# Fitting a nanobody to a pentatricopeptide repeat protein

One phenylalanine stands out on the target, a pentatricopeptide repeat-containing protein: it sits on a helix where the starting nanobody's CDR1, CDR2 and framework meet. All structures and binding effects here are computed, not measured.

Target: MKTIFEEIEIAKRQYGKLNTIVMNAVLEACVHCGDIDSALRIFDQMSKPESCGVDGVTYGTLLKGLGEARRIDEAFQLLESIEQGIAVGSPKLSAPLICGLLNALIEAGDLRRANGLLARYGFVLHEGGSPSILLYNLLMKGYISTGFPQTALTVHEEILRQGLNPDRLTYNTLIFACVKTEKLDAAMLFF

Starting binder: QVQLVESGGGLVQAGGSLRLSCAASGSISGFNNMGWYRQAPGKQRELVAVISRDGSTDYADSVEGRSTISSDNAKNTVYLQLSSLKPEDTAVYYCNAVLIRLGPDIVNKNYWGQGTQVTVSS

Co-folded model of the target and the binder:
Amino acid sequence: MKTIFEEIEIAKRQYGKLNTIVMNAVLEACVHCGDIDSALRIFDQMSKPESCGVDGVTYGTLLKGLGEARRIDEAFQLLESIEQGIAVGSPKLSAPLICGLLNALIEAGDLRRANGLLARYGFVLHEGGSPSILLYNLLMKGYISTGFPQTALTVHEEILRQGLNPDRLTYNTLIFACVKTEKLDAAMLFF
Amino acid sequence: QVQLVESGGGLVQAGGSLRLSCAASGSISGFNNMGWYRQAPGKQRELVAVISRDGSTDYADSVEGRSTISSDNAKNTVYLQLSSLKPEDTAVYYCNAVLIRLGPDIVNKNYWGQGTQVTVSS
Repeated sequence: MKTIFEEIEIAKRQYGKLNTIVMNAVLEACVHCGDIDSALRIFDQMSKPESCGVDGVTYGTLLKGLGEARRIDEAFQLLESIEQGIAVGSPKLSAPLICGLLNALIEAGDLRRANGLLARYGFVLHEGGSPSILLYNLLMKGYISTGFPQTALTVHEEILRQGLNPDRLTYNTLIFACVKTEKLDAAMLFF
Repeated sequence: QVQLVESGGGLVQAGGSLRLSCAASGSISGFNNMGWYRQAPGKQRELVAVISRDGSTDYADSVEGRSTISSDNAKNTVYLQLSSLKPEDTAVYYCNAVLIRLGPDIVNKNYWGQGTQVTVSS
């Protein structure tokens, strides 16, 4: 009798978590298709007290989608709610969340708001010591887009000094910076 | 190159107060954020308090209501006032400063002090 009830409670937790994972995948698909309004409706349904709930992945997908849809004020309002501790599901501010919006702002060339994000949440990006490879990739992208591709090349030395492992995006960005600075010998090292 | 030097740590009885100071070797007015972190033995470093350039502040839940962070730009110093100290506040306290921006002067700097020990006796 006790064991049967324990297995039922475990299954309820597993199915609840699976529903959040499935709904996060649907939400990501909406964002990928540029349908942020459907993503927001799905988020509202997930947030209801009787529903599967939301998590950090949910918020990360929304911030990315809002940024890509150029709904920046709504993205900042969502970040504020997380910071103030009133966001549903009690998410924590994290570097991945901030980097998602930062990437969208850099791609749009909105450096004023990108710097506003850094001015407010810079400590989140550096919490725990060294920045992640994700942040360095975004900073290199930002250096190139502001006309300083040589500075992006020096970021590679810092990535290695920090003991981080460059990824495919790191090398693609470095190759682009080498082309912009006419340093073909250095570009061949990254192929 | 900015150096950060913490002071004001030491042994304090539970219920007591202390004021930590972080003196910078250069101007602090340009940093995005300055703040205090702490690390107890066997635990991860955690945020205590942060102050942003616009004067806004954020506090960890564990010290909310009994801590105050402030800055004095003329002295290039950031302060942390802790009151109602508890044994669980025992840790090494680190000063931190962050400077990140994009534009003609692209900067990414993260400065840490060496830490100051705070020990709260029960």

Numbering is sequential along each chain, with no antibody scheme. Each variant is compared with its parent, the best design so far.

## V98→I and L102→R

In CDR3, V98 touches target G122 and H126, while L102 nestles among target I106, L111, L118 and L139. The predicted outcome is a loss of affinity. No reliable pose emerges; burying arginine in a hydrophobic pocket is a plausible cost, though V98→I may contribute.

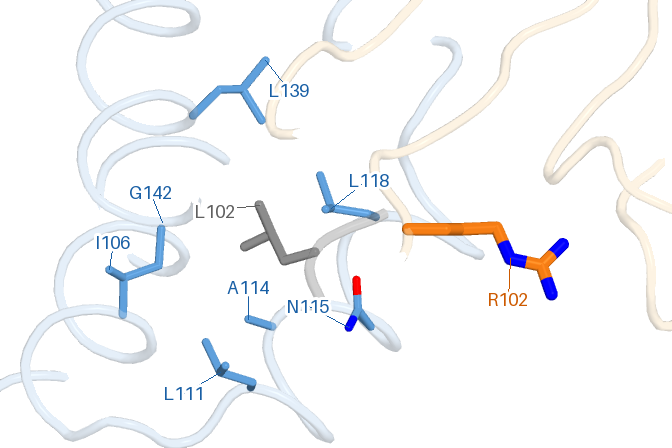
L102→R overlaid on the parent's pose near target L111, L118 and L139, with the old side chain gray, the new orange and the target blue. The close-ups each come from a single predicted structure, whose polar contacts are dashed; the discussion ignores those that don't recur across predictions.

## R101→L and P104→F

CDR3's R101 grazes target N115 and L118, and P104 rests on target F148. With both replacements, the modelled complex is far weaker. Its geometry is uncertain, but losing proline may loosen the loop.

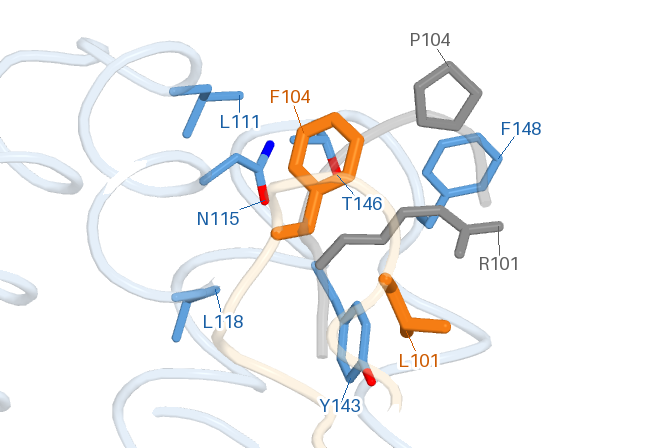
R101→L and P104→F on the parent's pose, near target N115 and F148.

## P104→T and N110→H

P104 again starts against target F148, while N110, later in CDR3, hydrogen-bonds to target H126 and the G129 backbone. The computed verdict is an impaired binder. Without a trustworthy pose, either replacement could be responsible.

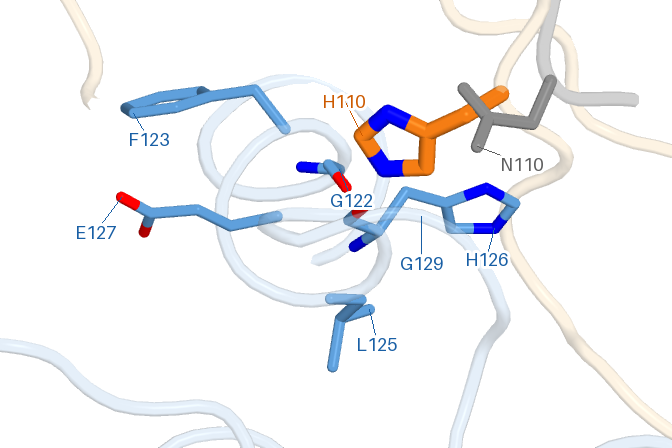
N110→H on the parent's pose, near target H126 and G129.

## N32→H and N33→G

These CDR1 asparagines hydrogen-bond to the target backbone, N32 at L118 and N33 at A119, G122 and F123. The prediction is a large loss of affinity. No dependable structure results, though glycine cannot supply N33's side-chain bonds.

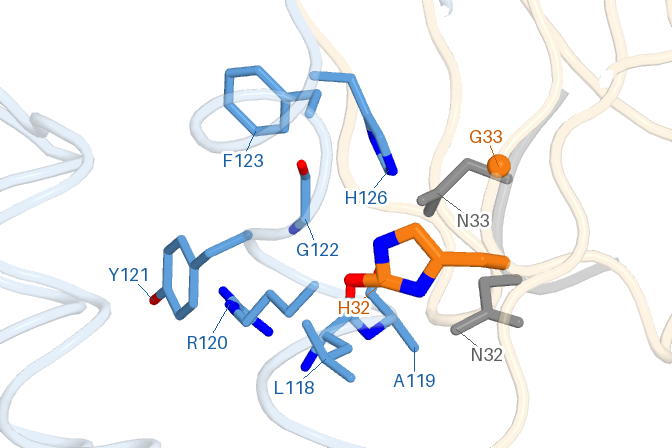
N32→H and N33→G with target L118, A119 and F123.

## N33→Q and P104→I

N33 touches target F123 besides bonding to the backbone, and P104 meets target F148. Once both are replaced, the complex is predicted to be far weaker. Placement is unreliable; glutamine may overreach, or CDR3 may miss its proline.

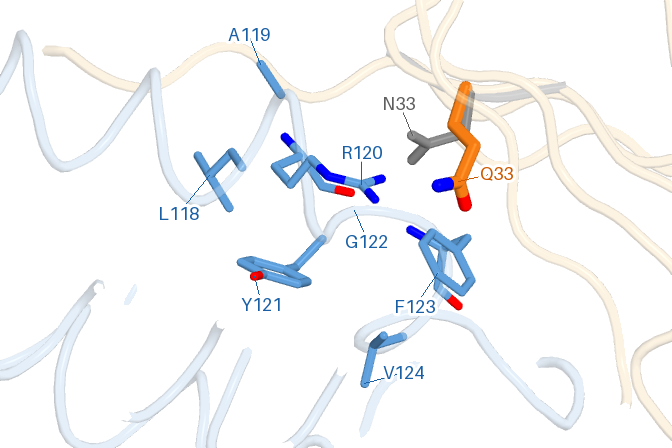
N33→Q on the parent's pose, near target A119, G122 and F123.

## I106→L

The binder's I106, in CDR3, leans on target Y143. The modelled verdict is an improved binder, which becomes the parent. Leucine reaches target L139 as well as Y143, so its branching probably suits this hydrophobic patch. The pose also shifts: N33 loses its backbone bonds, while binder Y37, D54 and D58 meet target G129, R120 and F123, respectively.

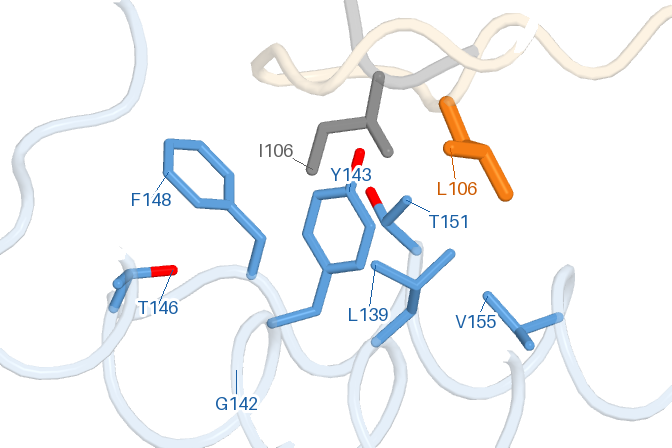
Binder I106→L with target L139 and Y143.

## S56→T and D105→K

CDR2's S56 skims target E83 and R120; CDR3's D105 skims target Y143 and T151. Predicted affinity rises, and both replacements carry forward. T56 hydrogen-bonds to E83 and joins binder S52 against target F123, while K105 stays peripheral. Threonine's hydroxyl and methyl seem the likelier explanation, but the charge reversal could matter.

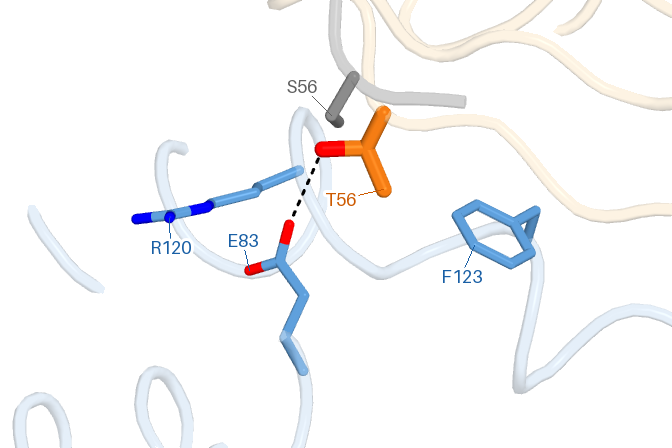
S56→T with target E83, R120 and F123.

## R101→K and L106→I

R101 now brushes target N115 and Y143, while L106 contacts target L139 and Y143. With this pair, the modelled complex is weaker. K101 remains marginal, isoleucine loses L139, and packing on target F123 and F148 thins, apparently outweighing a new salt bridge from binder D61 to target K92.

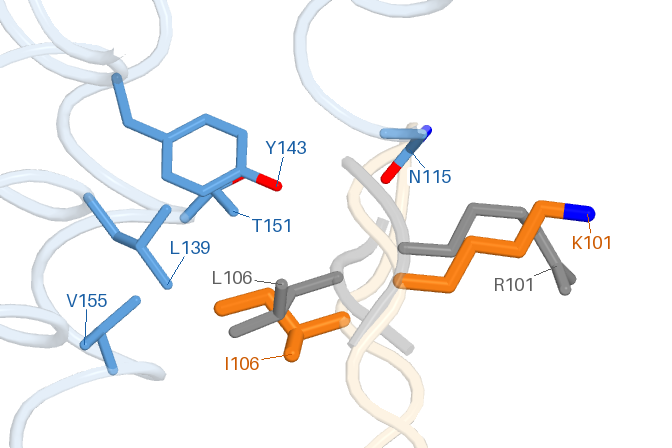
R101→K and L106→I with target N115, L139 and Y143.

## N33→F and L102→H

N33 lies against target F123, and L102 fills the pocket around target L111. The predicted verdict is a badly impaired binder. No convincing pose appears; histidine may be too polar for the pocket, or phenylalanine too bulky for CDR1.

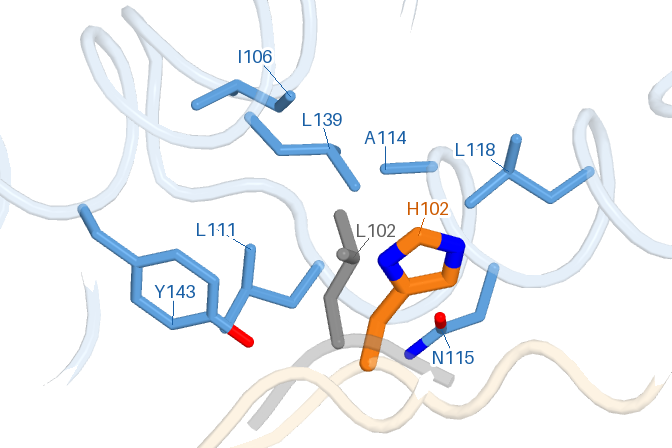
L102→H on the parent's pose, near target L111, L118 and L139.

## D54→T and N110→M

CDR2's D54 forms a salt bridge with target R120, and N110 hydrogen-bonds to target G129 and S130. The computed outcome is a gain of affinity, so both replacements stay. T54 still touches R120, M110 lies on target S130 and P131, and binder T56 and N108 gain packing on target Y121 and Y136, respectively. Added packing seems to repay the lost polar bonds, though neither replacement is tested alone.

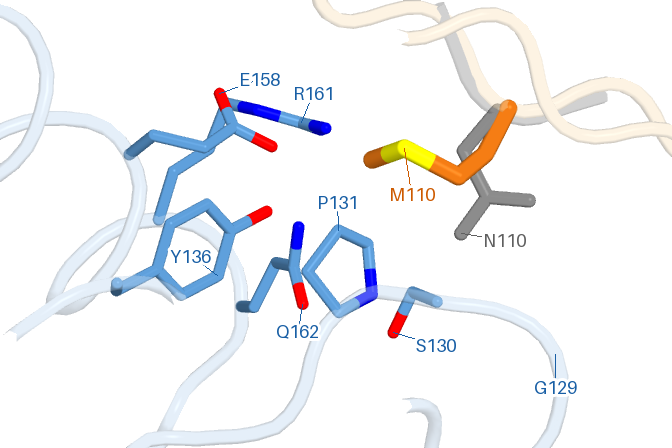
N110→M with target G129, S130 and P131.

## S52→G and R53→Y

In CDR2, S52 bonds to target R120's backbone and touches target F123; R53 shares a backbone hydrogen bond with target A119. When both change, the predicted complex is weaker. Y53 rests on A119 and glycine hardly reaches it; losing both hydrogen bonds probably hurts.

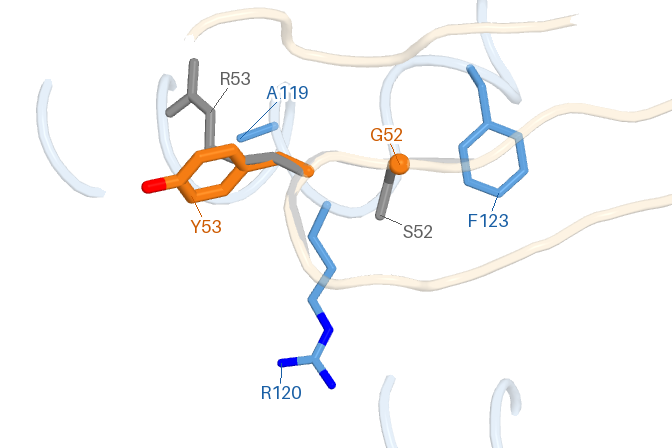
S52→G and R53→Y with target A119, R120 and F123.

## L106→I

L106, spanning target L139 and Y143, now reverts alone. The computed verdict is a poorer binder. Isoleucine trades L139 for target G142, and binder Y37 and N96 lose their bonds to target G129. This suggests that leucine's shape helps seat the wider interface.

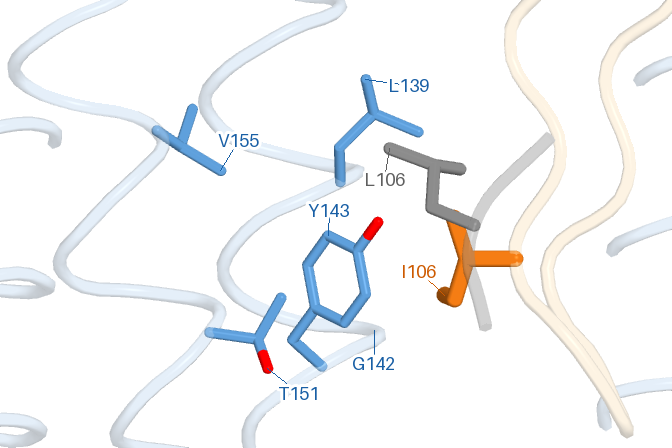
L106→I with target L139, G142 and Y143.

## V98→L and L102→A

V98 touches target H126, and L102 occupies its hydrophobic pocket. Predicted affinity falls sharply. L98 adds target G122, while A102 keeps only its backbone bond to target N115. The emptied pocket is the likeliest cause, although both positions change.

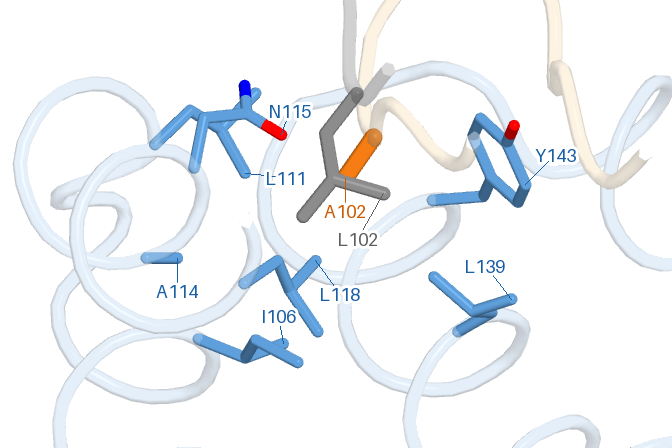
L102→A with target I106, L111, L118 and L139.

## I100→V

CDR3's I100 only brushes the target here, around L118, P131 and L135. With valine, the modelled complex is about as tight, and the parent stays. Valine keeps most of those light contacts, so the missing methyl probably matters little.

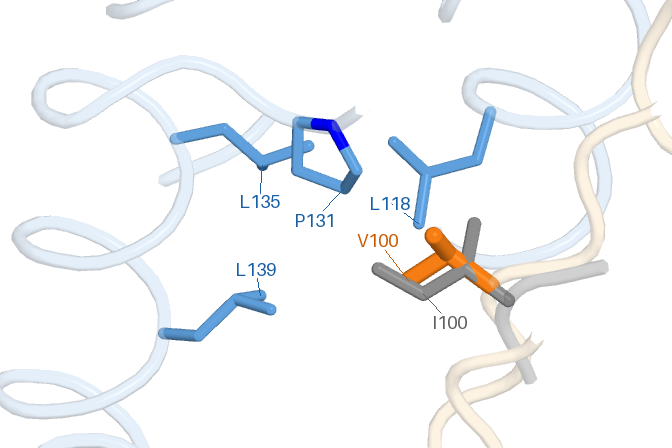
I100→V with target L118, P131, L135 and L139.

## T56→K and N96→D

T56 bonds to target E83 and touches target Y121 and F123; CDR3's N96 bonds to target G129's backbone. The predicted verdict is a severely impaired binder. The pose is unresolved, but lysine may not fit threonine's niche, and aspartate lacks asparagine's hydrogen-bond donor.

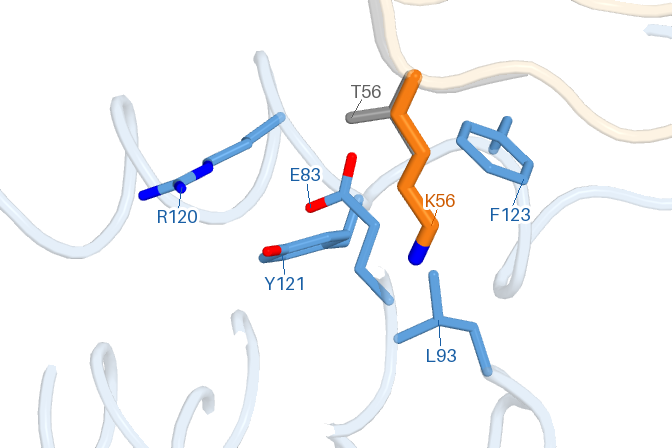
T56→K on the parent's pose, near target E83, Y121 and F123.

## S52→D

S52 tucks against target R120 and F123, bonding to the former's backbone. The modelled outcome is a large loss of affinity. Aspartate scarcely reaches R120 despite their opposite charges, and binder N33 and T56 lose F123. This spot apparently needs a small, neutral hydrogen-bond donor.

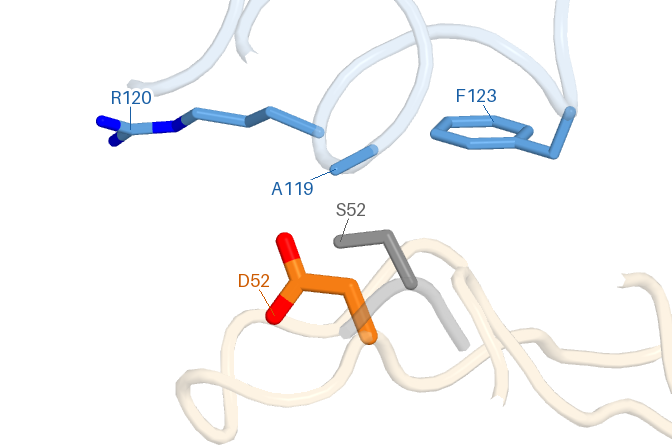
S52→D with target A119, R120 and F123.

## N32→D and V50→A

CDR1's N32 touches target A119, and CDR2's V50 touches target F123. With both replaced, the computed complex is weaker. Both contacts survive and D32 adds target L118, while binder N96 loses packing on target G129. These changes do not clearly explain the loss.

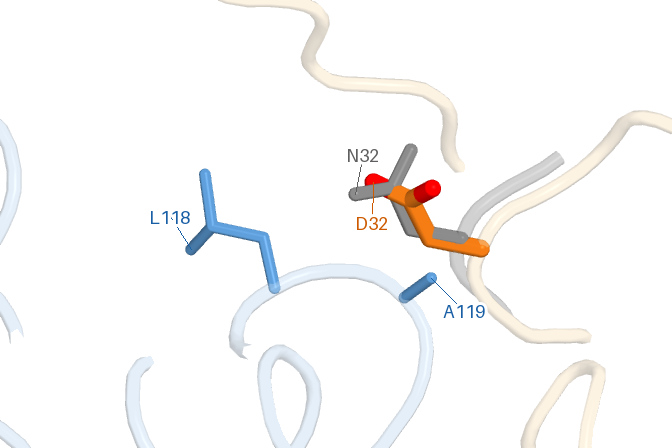
N32→D with target L118 and A119.

## The final design and what the target wants

The best design carries D54→T, S56→T, D105→K, I106→L and N110→M. It is predicted to bind far better than the start, with a confidently modelled interface.

Final binder: QVQLVESGGGLVQAGGSLRLSCAASGSISGFNNMGWYRQAPGKQRELVAVISRTGTTDYADSVEGRSTISSDNAKNTVYLQLSSLKPEDTAVYYCNAVLIRLGPKLVNKMYWGQGTQVTVSS

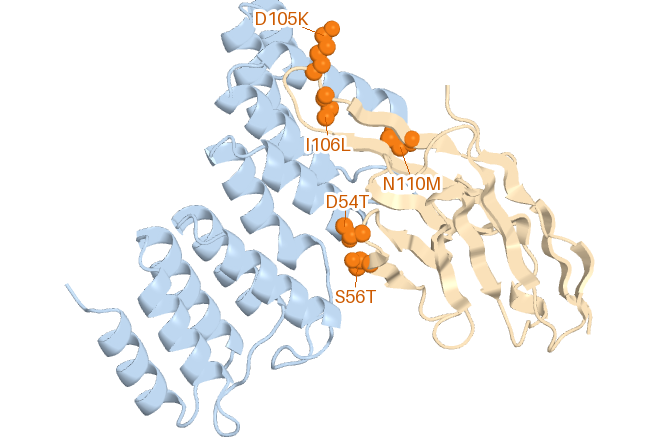
The final complex, with the target pale blue, the binder pale orange and the changed side chains as orange spheres.

In CDR3, the predictions favor leucine at 102 for the target's hydrophobic pocket, and leucine over isoleucine at 106 against target L139 and Y143. Around target F123, they favor compact hydroxyl side chains: binder S52 bonding to target R120's backbone, and T56 to target E83. Binder T54 and M110 are favored as a pair, with methionine covering target S130 and P131. Binder position 100 tolerates valine.

The predictions argue against aspartate at binder position 52. On evidence from paired replacements only, they also disfavor small or polar residues at 102, lysine at 56, and replacing binder N33, N96 or P104.